# A minibinder against a DUF2750 domain-containing protein

The starting design was a 69-residue minibinder directed at a DUF2750 domain-containing protein from Pseudomonadota.

Target sequence: MIVNQKQLEAVFALPERKKFEYFIKKVADQEQAWGLYCEGWAMAGTNDGRQVLLLWPAREFAEVCRSAQWERFEPRSISVYDLINNVIPVIKTEGNLIGVLYGPDGRGVIPAFSDFEAALDYELGKF

Starting binder: RIPPVHIINQGGRYLLSFPPDYTEAEQRAIAERYVDRLVEQLGVPPRARDRVYRIVRDEDGDLVIERVQ

Here is the predicted structure of the unmutated complex.
Amino acid sequence: MIVNQKQLEAVFALPERKKFEYFIKKVADQEQAWGLYCEGWAMAGTNDGRQVLLLWPAREFAEVCRSAQWERFEPRSISVYDLINNVIPVIKTEGNLIGVLYGPDGRGVIPAFSDFEAALDYELGKF
Amino acid sequence: RIPPVHIINQGGRYLLSFPPDYTEAEQRAIAERYVDRLVEQLGVPPRARDRVYRIVRDEDGDLVIERVQ
Repeated sequence: MIVNQKQLEAVFALPERKKFEYFIKKVADQEQAWGLYCEGWAMAGTNDGRQVLLLWPAREFAEVCRSAQWERFEPRSISVYDLINNVIPVIKTEGNLIGVLYGPDGRGVIPAFSDFEAALDYELGKF
Repeated sequence: RIPPVHIINQGGRYLLSFPPDYTEAEQRAIAERYVDRLVEQLGVPPRARDRVYRIVRDEDGDLVIERVQ
């Protein structure tokens, strides 16, 4: 999927509910989500010690977030089926989190896993 | 809100990058919480915590959580 600069800015400016809806629809449509990878996935961290796996709906969104210690990371996709069947269950067991559409301003969405799983199942079931 | 700490996990070595307004004491307190969670995930007793992980600073000044040999 090709995303121009104007669309990037508009999506990163969306309120949280709309960011989540946009992420889910694009991930289900493209059957993949994107993270930043370099010998491991880029994570944010909470002050209470939880790790947050960062995901974006397209390569271009992840690309604009390559800064500071993530400068050498590359966008890398995760199939939506691997996300549901392998990634989400592991992160739930670890007591960690998933954040979506984390922007350069440091804002994004941390959905509850039940909402995340239900939204993905719903959108994928439309096929 | 997405939290501001940036983490790189490379083979069980965790590099933590904090915003510049975090004090040394705040950074260490937060890093200690990451170690606590890691130790809990491994099933290591709290008394053995420091035998498994240590917190150091790298050459760039970032806090690093690494396995003790």

All structures and binding outcomes here were computed, with no experimental measurement behind them.

The binder's first strand paired with a target strand, with backbone hydrogen bonds from binder V5 to target G45 and from binder I7 to target M43. Binder H6, I8 and S17 met target Q69, while the N-terminal loop lay near target Y102. The binder's first helix set I30, R33, Y34 and R37 against the target's T46 to Q51 hairpin.

Each step mutated the reference, meaning the best design so far, which began as this one. Mutations always refer to the binder.

## Step 1: R1->Y + I7->M

The R1->Y + I7->M variant was predicted to bind neither more strongly nor more weakly than the reference, and was not kept. Binder R1 had only grazed the target, whereas Y1 made backbone-mediated hydrogen bonds to target E16 and G108. Binder M7 preserved the strand pairing and the packing on target M43 and Q51, but left A44 and G45. Gain and loss may have cancelled.

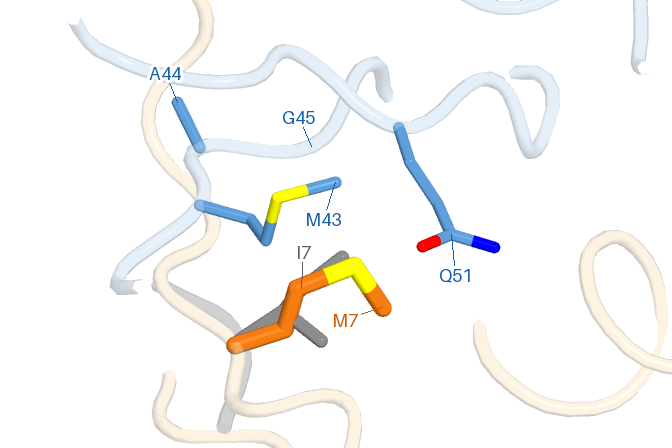
I7->M, with the old side chain gray, the new one orange, and target M43, A44, G45 and Q51 blue. Dashes in these pictures mark polar contacts in a single prediction; the text follows the consensus of the predictions, so the two can differ.

## Step 2: I2->P

The I2->P variant's computed affinity was lower than the reference's. Binder I2 had rested on target Y102, G108 and I110; with proline, no reliable binding mode emerged. Proline restricts the backbone and lacks an amide hydrogen, which may have suited this loop poorly.

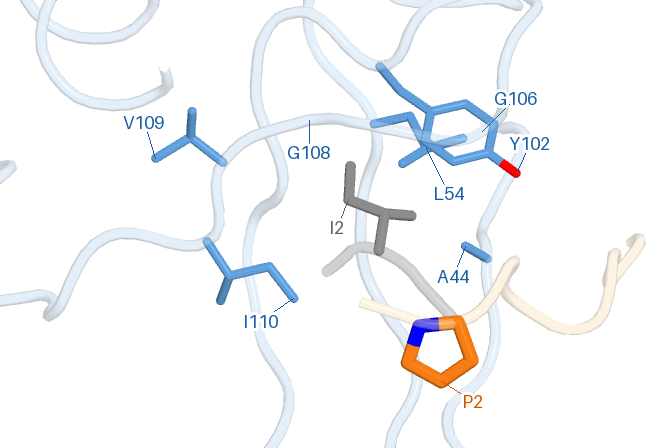
I2->P laid onto the earlier design's pose, with target A44, L54, Y102, G106 and G108 to I110.

## Step 3: H6->Q + I8->V

For H6->Q + I8->V, predicted affinity rose, and the variant became the reference. Binder Q6 stayed against target W70 but lacked the histidine's hydrogen bond and packing with Q69. The smaller V8 still touched target Q69 and F73. These contacts did not explain the gain, and neither mutation could be credited alone.

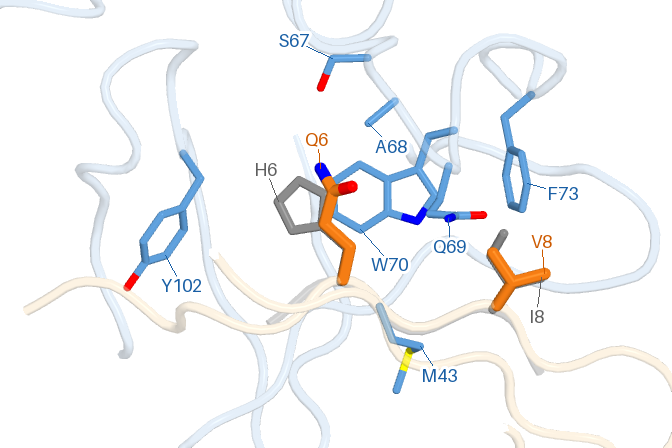
H6->Q + I8->V, with target M43, S67 to W70, F73 and Y102.

## Step 4: I7->W + Q41->L

Built from the new reference, I7->W + Q41->L was a far weaker binder in the model. Binder I7 had fitted against target M43 to G45 and Q51, and binder Q41 had hydrogen-bonded to the backbone of target E94. The variant could not be placed with confidence. Tryptophan may have crowded the paired strands, but leucine also removed a polar contact.

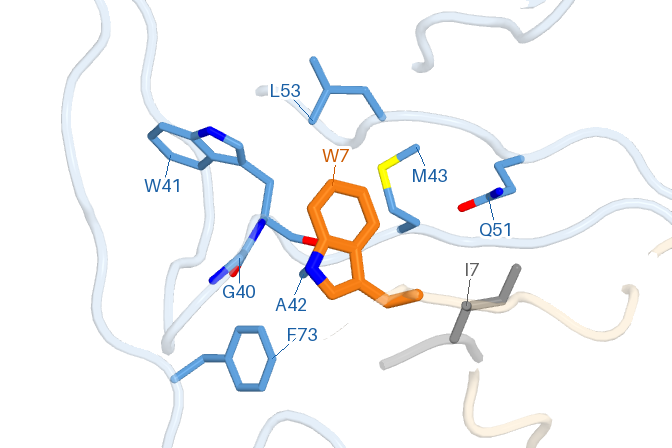
I7->W laid onto the earlier design's pose, with target G40 to M43, Q51, L53 and F73.

## Step 5: I2->S + Y34->F

The expected affinity of I2->S + Y34->F was about the same as the reference's, so it was set aside. Binder I2 had been touching target G106 and R107, while serine made no lasting contact. F34 lost the tyrosine's hydrogen bonds to the backbone of target T46 and R50, yet still covered G45 and G49 to Q51. This suggested that the ring mattered more than its hydroxyl, although new packing by binder P4 may have compensated.

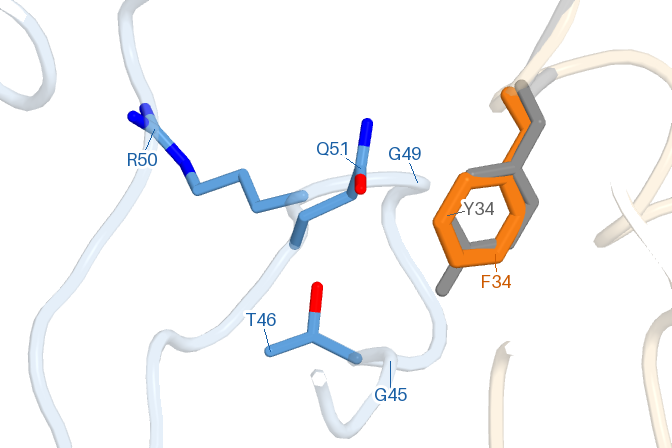
Y34->F, with target G45, T46, G49, R50 and Q51.

## Step 6: Y34->L

With Y34->L, modelled affinity fell below the reference's. Leucine reached target G49 and Q51, but lost G45, R50 and the tyrosine's hydrogen bonds. Glycines leave the target's backbone exposed, and a flat ring probably covered that surface better than a branched aliphatic chain.

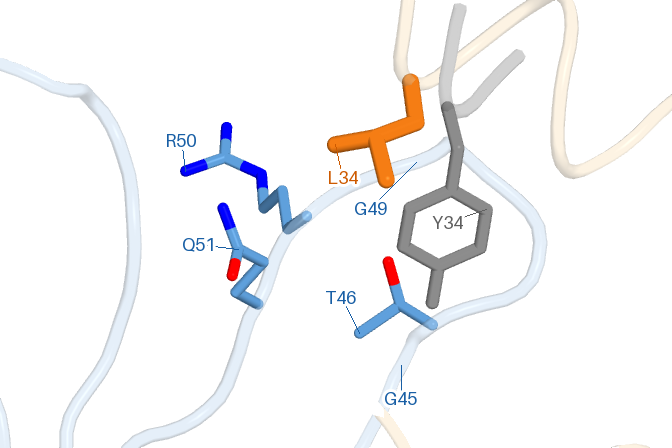
Y34->L, with target G45, T46, G49, R50 and Q51.

## Step 7: I7->N + R33->Q

The I7->N + R33->Q variant was predicted to be much weaker than the reference. Binder I7 had packed on target M43, and R33 had hydrogen-bonded to the backbone of target N47 while lying against D48. No dependable pose remained. A polar amide in a hydrophobic contact and the loss of arginine's reach were both plausible causes.

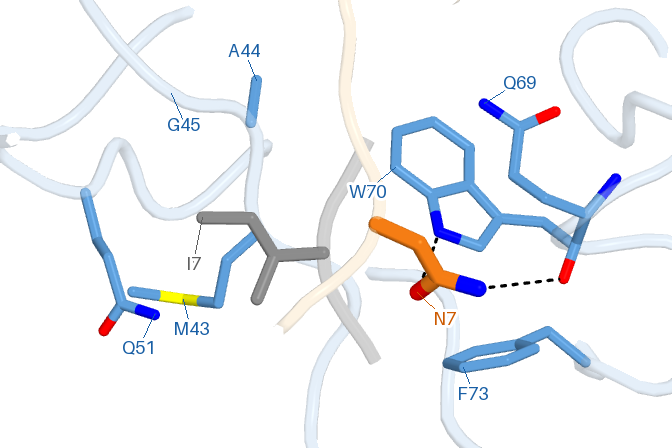
I7->N, with target M43 to G45, Q51, Q69, W70 and F73.

## Step 8: L15->A + Y22->L

Computed affinity was lower for L15->A + Y22->L than for the reference. Binder L15 had leaned on target Q69, and Y22 had both packed and hydrogen-bonded with target N47. Neither shorter replacement held a steady contact. Binder Q10 picked up target C38 and E39, apparently too little to make up the loss.

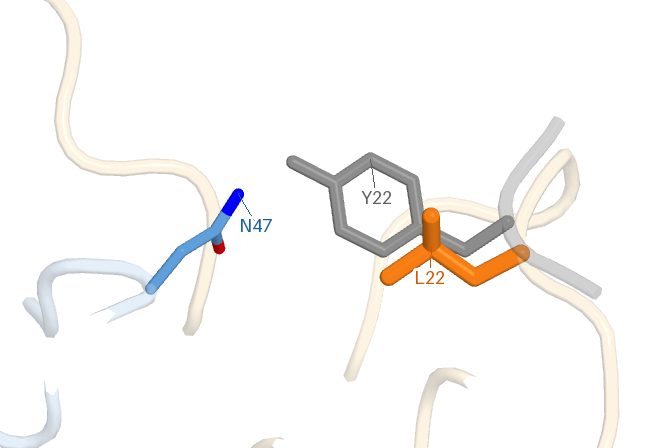
Y22->L, with target N47.

## Step 9: Q10->N

For Q10->N, predicted affinity stayed roughly level, and the reference was retained. Both amides only brushed target E39, so shortening this peripheral side chain changed little.

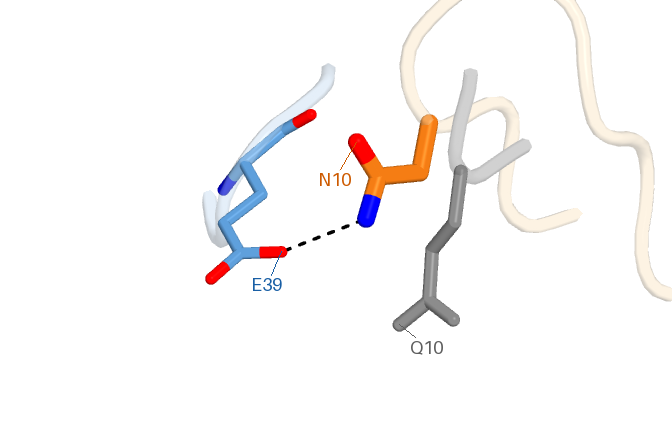
Q10->N, with target E39.

## Step 10: I2->L

The I2->L variant was the stronger binder in the prediction and replaced the reference. Where isoleucine had touched target G106 and R107, leucine packed on A44, L54, Y102 and G106, and its backbone hydrogen-bonded to that of G106. Moving the branch one carbon outward probably let it settle into this hydrophobic patch. Binder V8 also gained target G40 while leaving Q69, and binder Q10 bonded to the backbone of target E39.

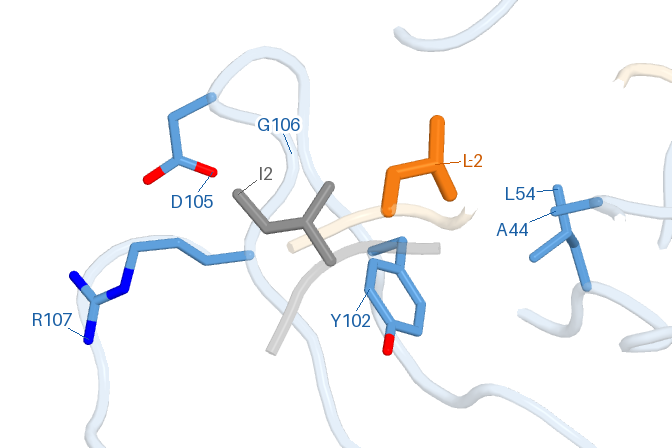
I2->L, with target A44, L54, Y102 and D105 to R107.

## Step 11: V5->H + R37->Y

The expected affinity of V5->H + R37->Y was far lower than that of the new reference. Binder V5 had paired with target G45, and R37 had formed a salt bridge with target D48. The variant had no well-defined placement. Either ring might have fitted badly, and their effects could not be separated.

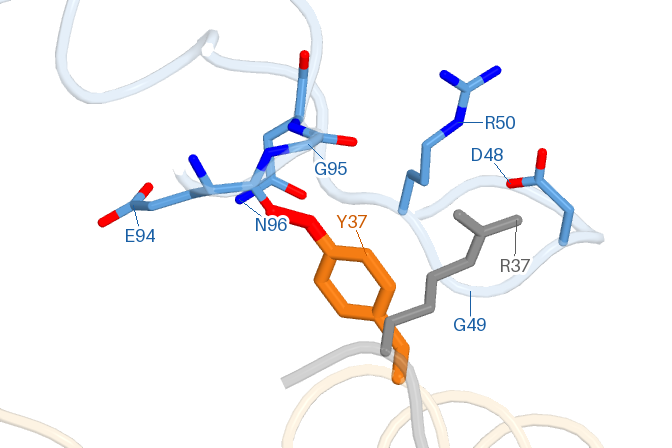
R37->Y, with target D48 to R50 and E94 to N96.

## Step 12: R33->S + Y34->S

For R33->S + Y34->S, modelled affinity dropped sharply against the reference, leaving no trustworthy pose. Binder R33 and Y34 had together covered the target from G45 to Q51. Serines were probably too short to bridge from the helix to that hairpin.

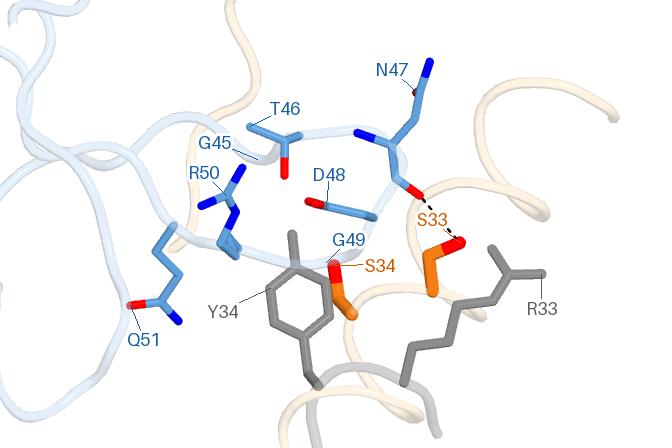
R33->S + Y34->S, with target G45 to Q51.

## Step 13: L2->V

The L2->V variant was predicted to bind more weakly than the reference. Valine touched only target G106, giving up A44, L54, Y102 and the backbone hydrogen bond. Like isoleucine, it branches next to the backbone, which supported the idea that leucine's shape was what reached the patch.

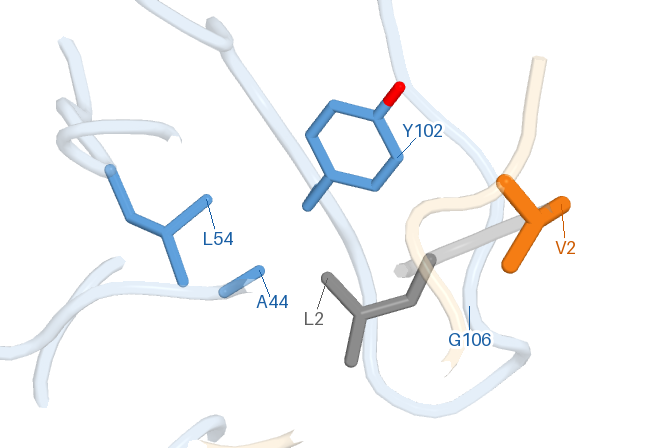
L2->V, with target A44, L54, Y102 and G106.

## Step 14: R37->N

The computed affinity of R37->N was far higher, and this variant became the reference. Arginine had paired with target D48, but also sat close to the like charge of target R50. Asparagine engaged a different segment, hydrogen-bonding to target N96 and to the backbone of E94 and G95. Relief of repulsion and a well-placed short amide plausibly outweighed the lost salt bridge.

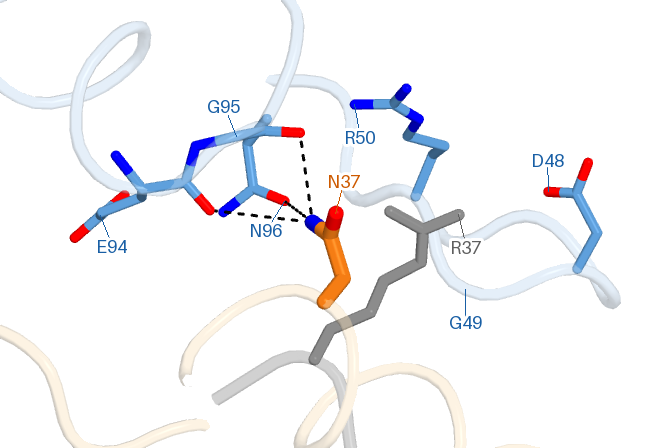
R37->N, with target D48 to R50 and E94 to N96.

## Step 15: Y34->K + N37->L

With Y34->K + N37->L, predicted affinity fell steeply from the new reference, and the binder's position became uncertain. Lysine removed the ring that had covered the target's hairpin and could have brought a positive charge near target R50. Leucine's side chain could not reproduce asparagine's hydrogen bonds to target E94 through N96. Either change could have been responsible.

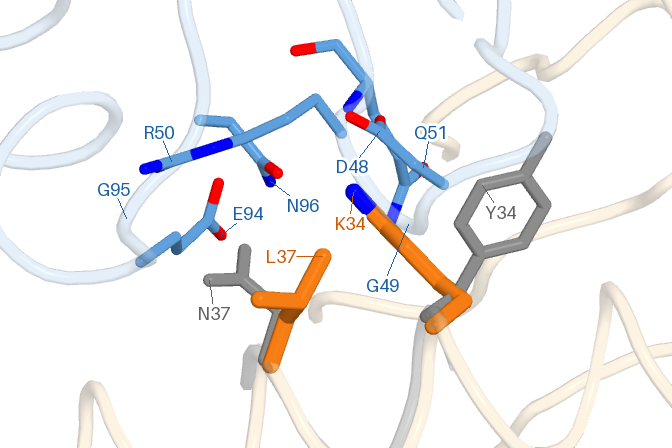
Y34->K + N37->L laid onto the earlier design's pose, with target D48 to Q51 and E94 to N96.

## Step 16: I7->L

The I7->L variant was modelled as a far weaker binder than the reference. Leucine kept target M43 and Q51 but lost G45. Further along the strand, binder N9 lost its backbone pairing with target W41 and its packing on M43, and binder Q10 let go of target E39. Methionine had made the same direct contacts in step 1 without a net penalty, so the damage may have come from leucine's shape loosening the strand's end.

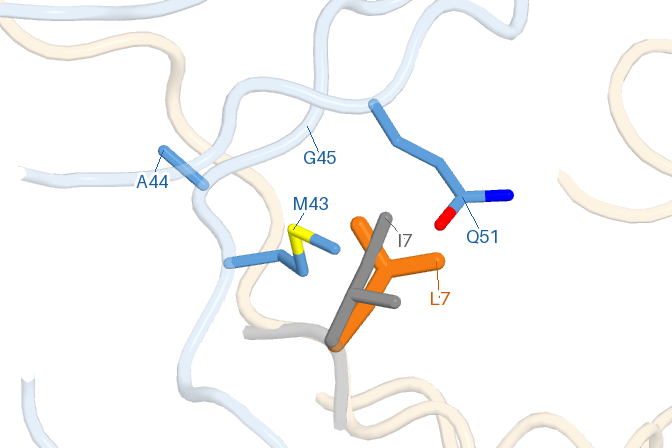
I7->L, with target M43, A44, G45 and Q51.

## Step 17: V8->A + I30->V

Expected affinity for V8->A + I30->V was lower than the reference's. Binder A8 still met target F73 but no longer G40, while V30 kept the isoleucine's contact with target N47. Hydrogen bonds from binder Y14 to target E94 and from binder N37 to target G95 also disappeared, though others formed. Trimming both side chains may have slackened the fit.

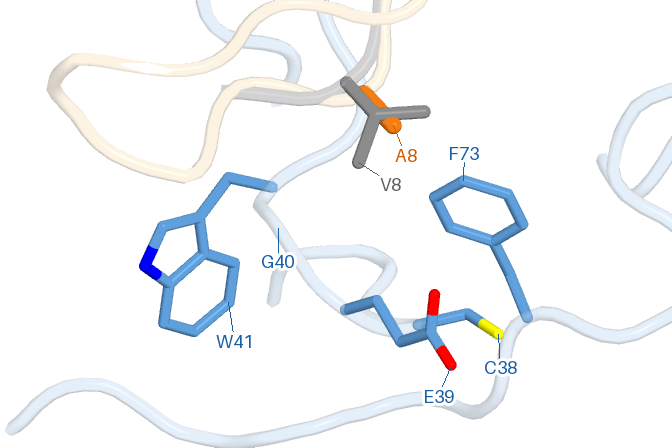
V8->A, with target C38 to W41 and F73.

## Step 18: R33->T

For R33->T, predicted affinity declined relative to the reference. Threonine hydrogen-bonded to the backbone of target G49, replacing arginine's bond to N47 and packing on D48. The long, positive side chain seemed better suited to the acidic tip of this loop.

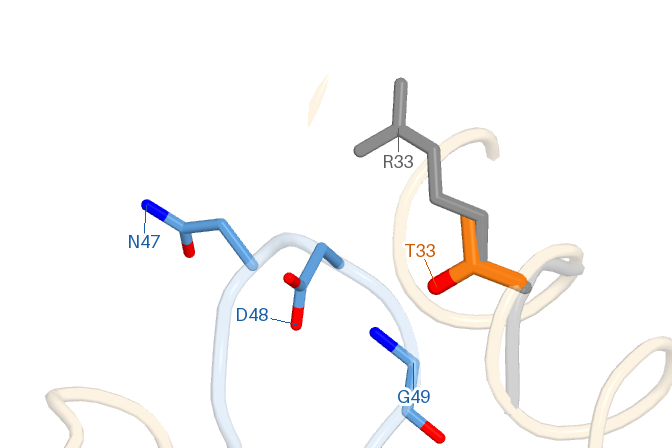
R33->T, with target N47, D48 and G49.

## Step 19: I7->V

The I7->V variant was computed to be about as strong a binder as the reference, and was not adopted. Valine held the backbone pairing and packing with target M43 while losing G45 and Q51. Since leucine had also lost G45 and fared much worse, preserving the strand pairing probably counted for more than that contact.

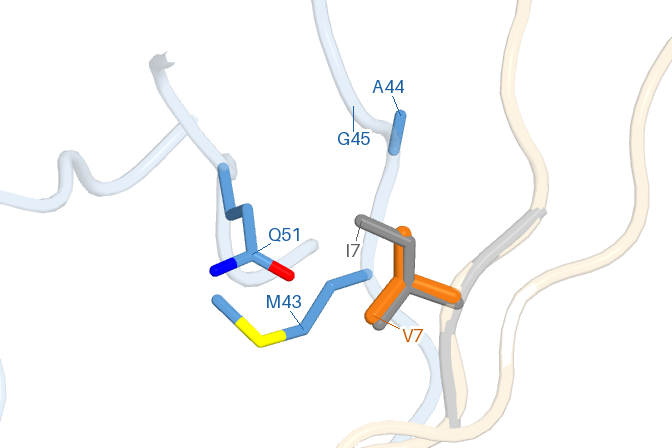
I7->V, with target M43, A44, G45 and Q51.

## The final design

The best design came from step 14 and carried I2->L + H6->Q + I8->V + R37->N. It had a confidently modelled interface and was predicted to bind far better than the start.

Final binder: RLPPVQIVNQGGRYLLSFPPDYTEAEQRAIAERYVDNLVEQLGVPPRARDRVYRIVRDEDGDLVIERVQ

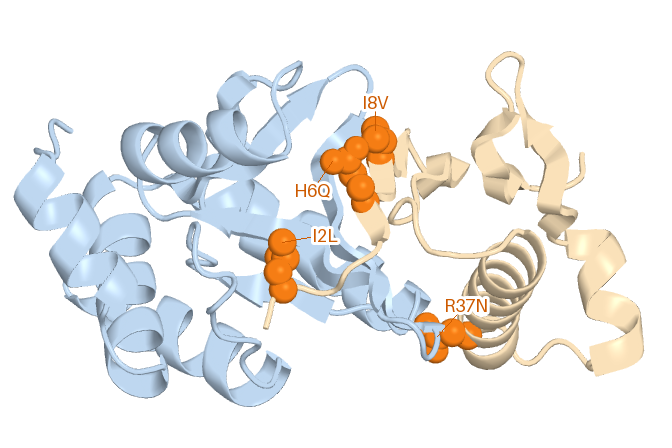
The final complex, with the target pale blue, the binder pale orange and the side chains that differ from the start as orange spheres.

## What this target wants from a binder

The predictions favored a binder strand paired through V5, I7 and N9 with target G45, M43 and W41. Binder position 7 did well with isoleucine or valine, and methionine was tolerated in a double mutant. Leucine there was strongly disfavored, as were pairs containing tryptophan or asparagine. Binder Q6 and V8, against target W70 and F73, were favored as a pair. At binder position 2, leucine best reached the patch of target A44, L54 and Y102; valine did less well, and proline was best avoided.

On the binder's helix, the predictions favored an aromatic ring at 34 over target G45 and G49 to Q51, and arginine at 33 beside target N47 and D48. At binder position 37 they preferred a short, neutral amide bonding to target E94 through N96 over an arginine near target R50. Shrinking binder 33 or 34, or trimming the supporting pairs L15 and Y22 or V8 and I30, lowered predicted affinity.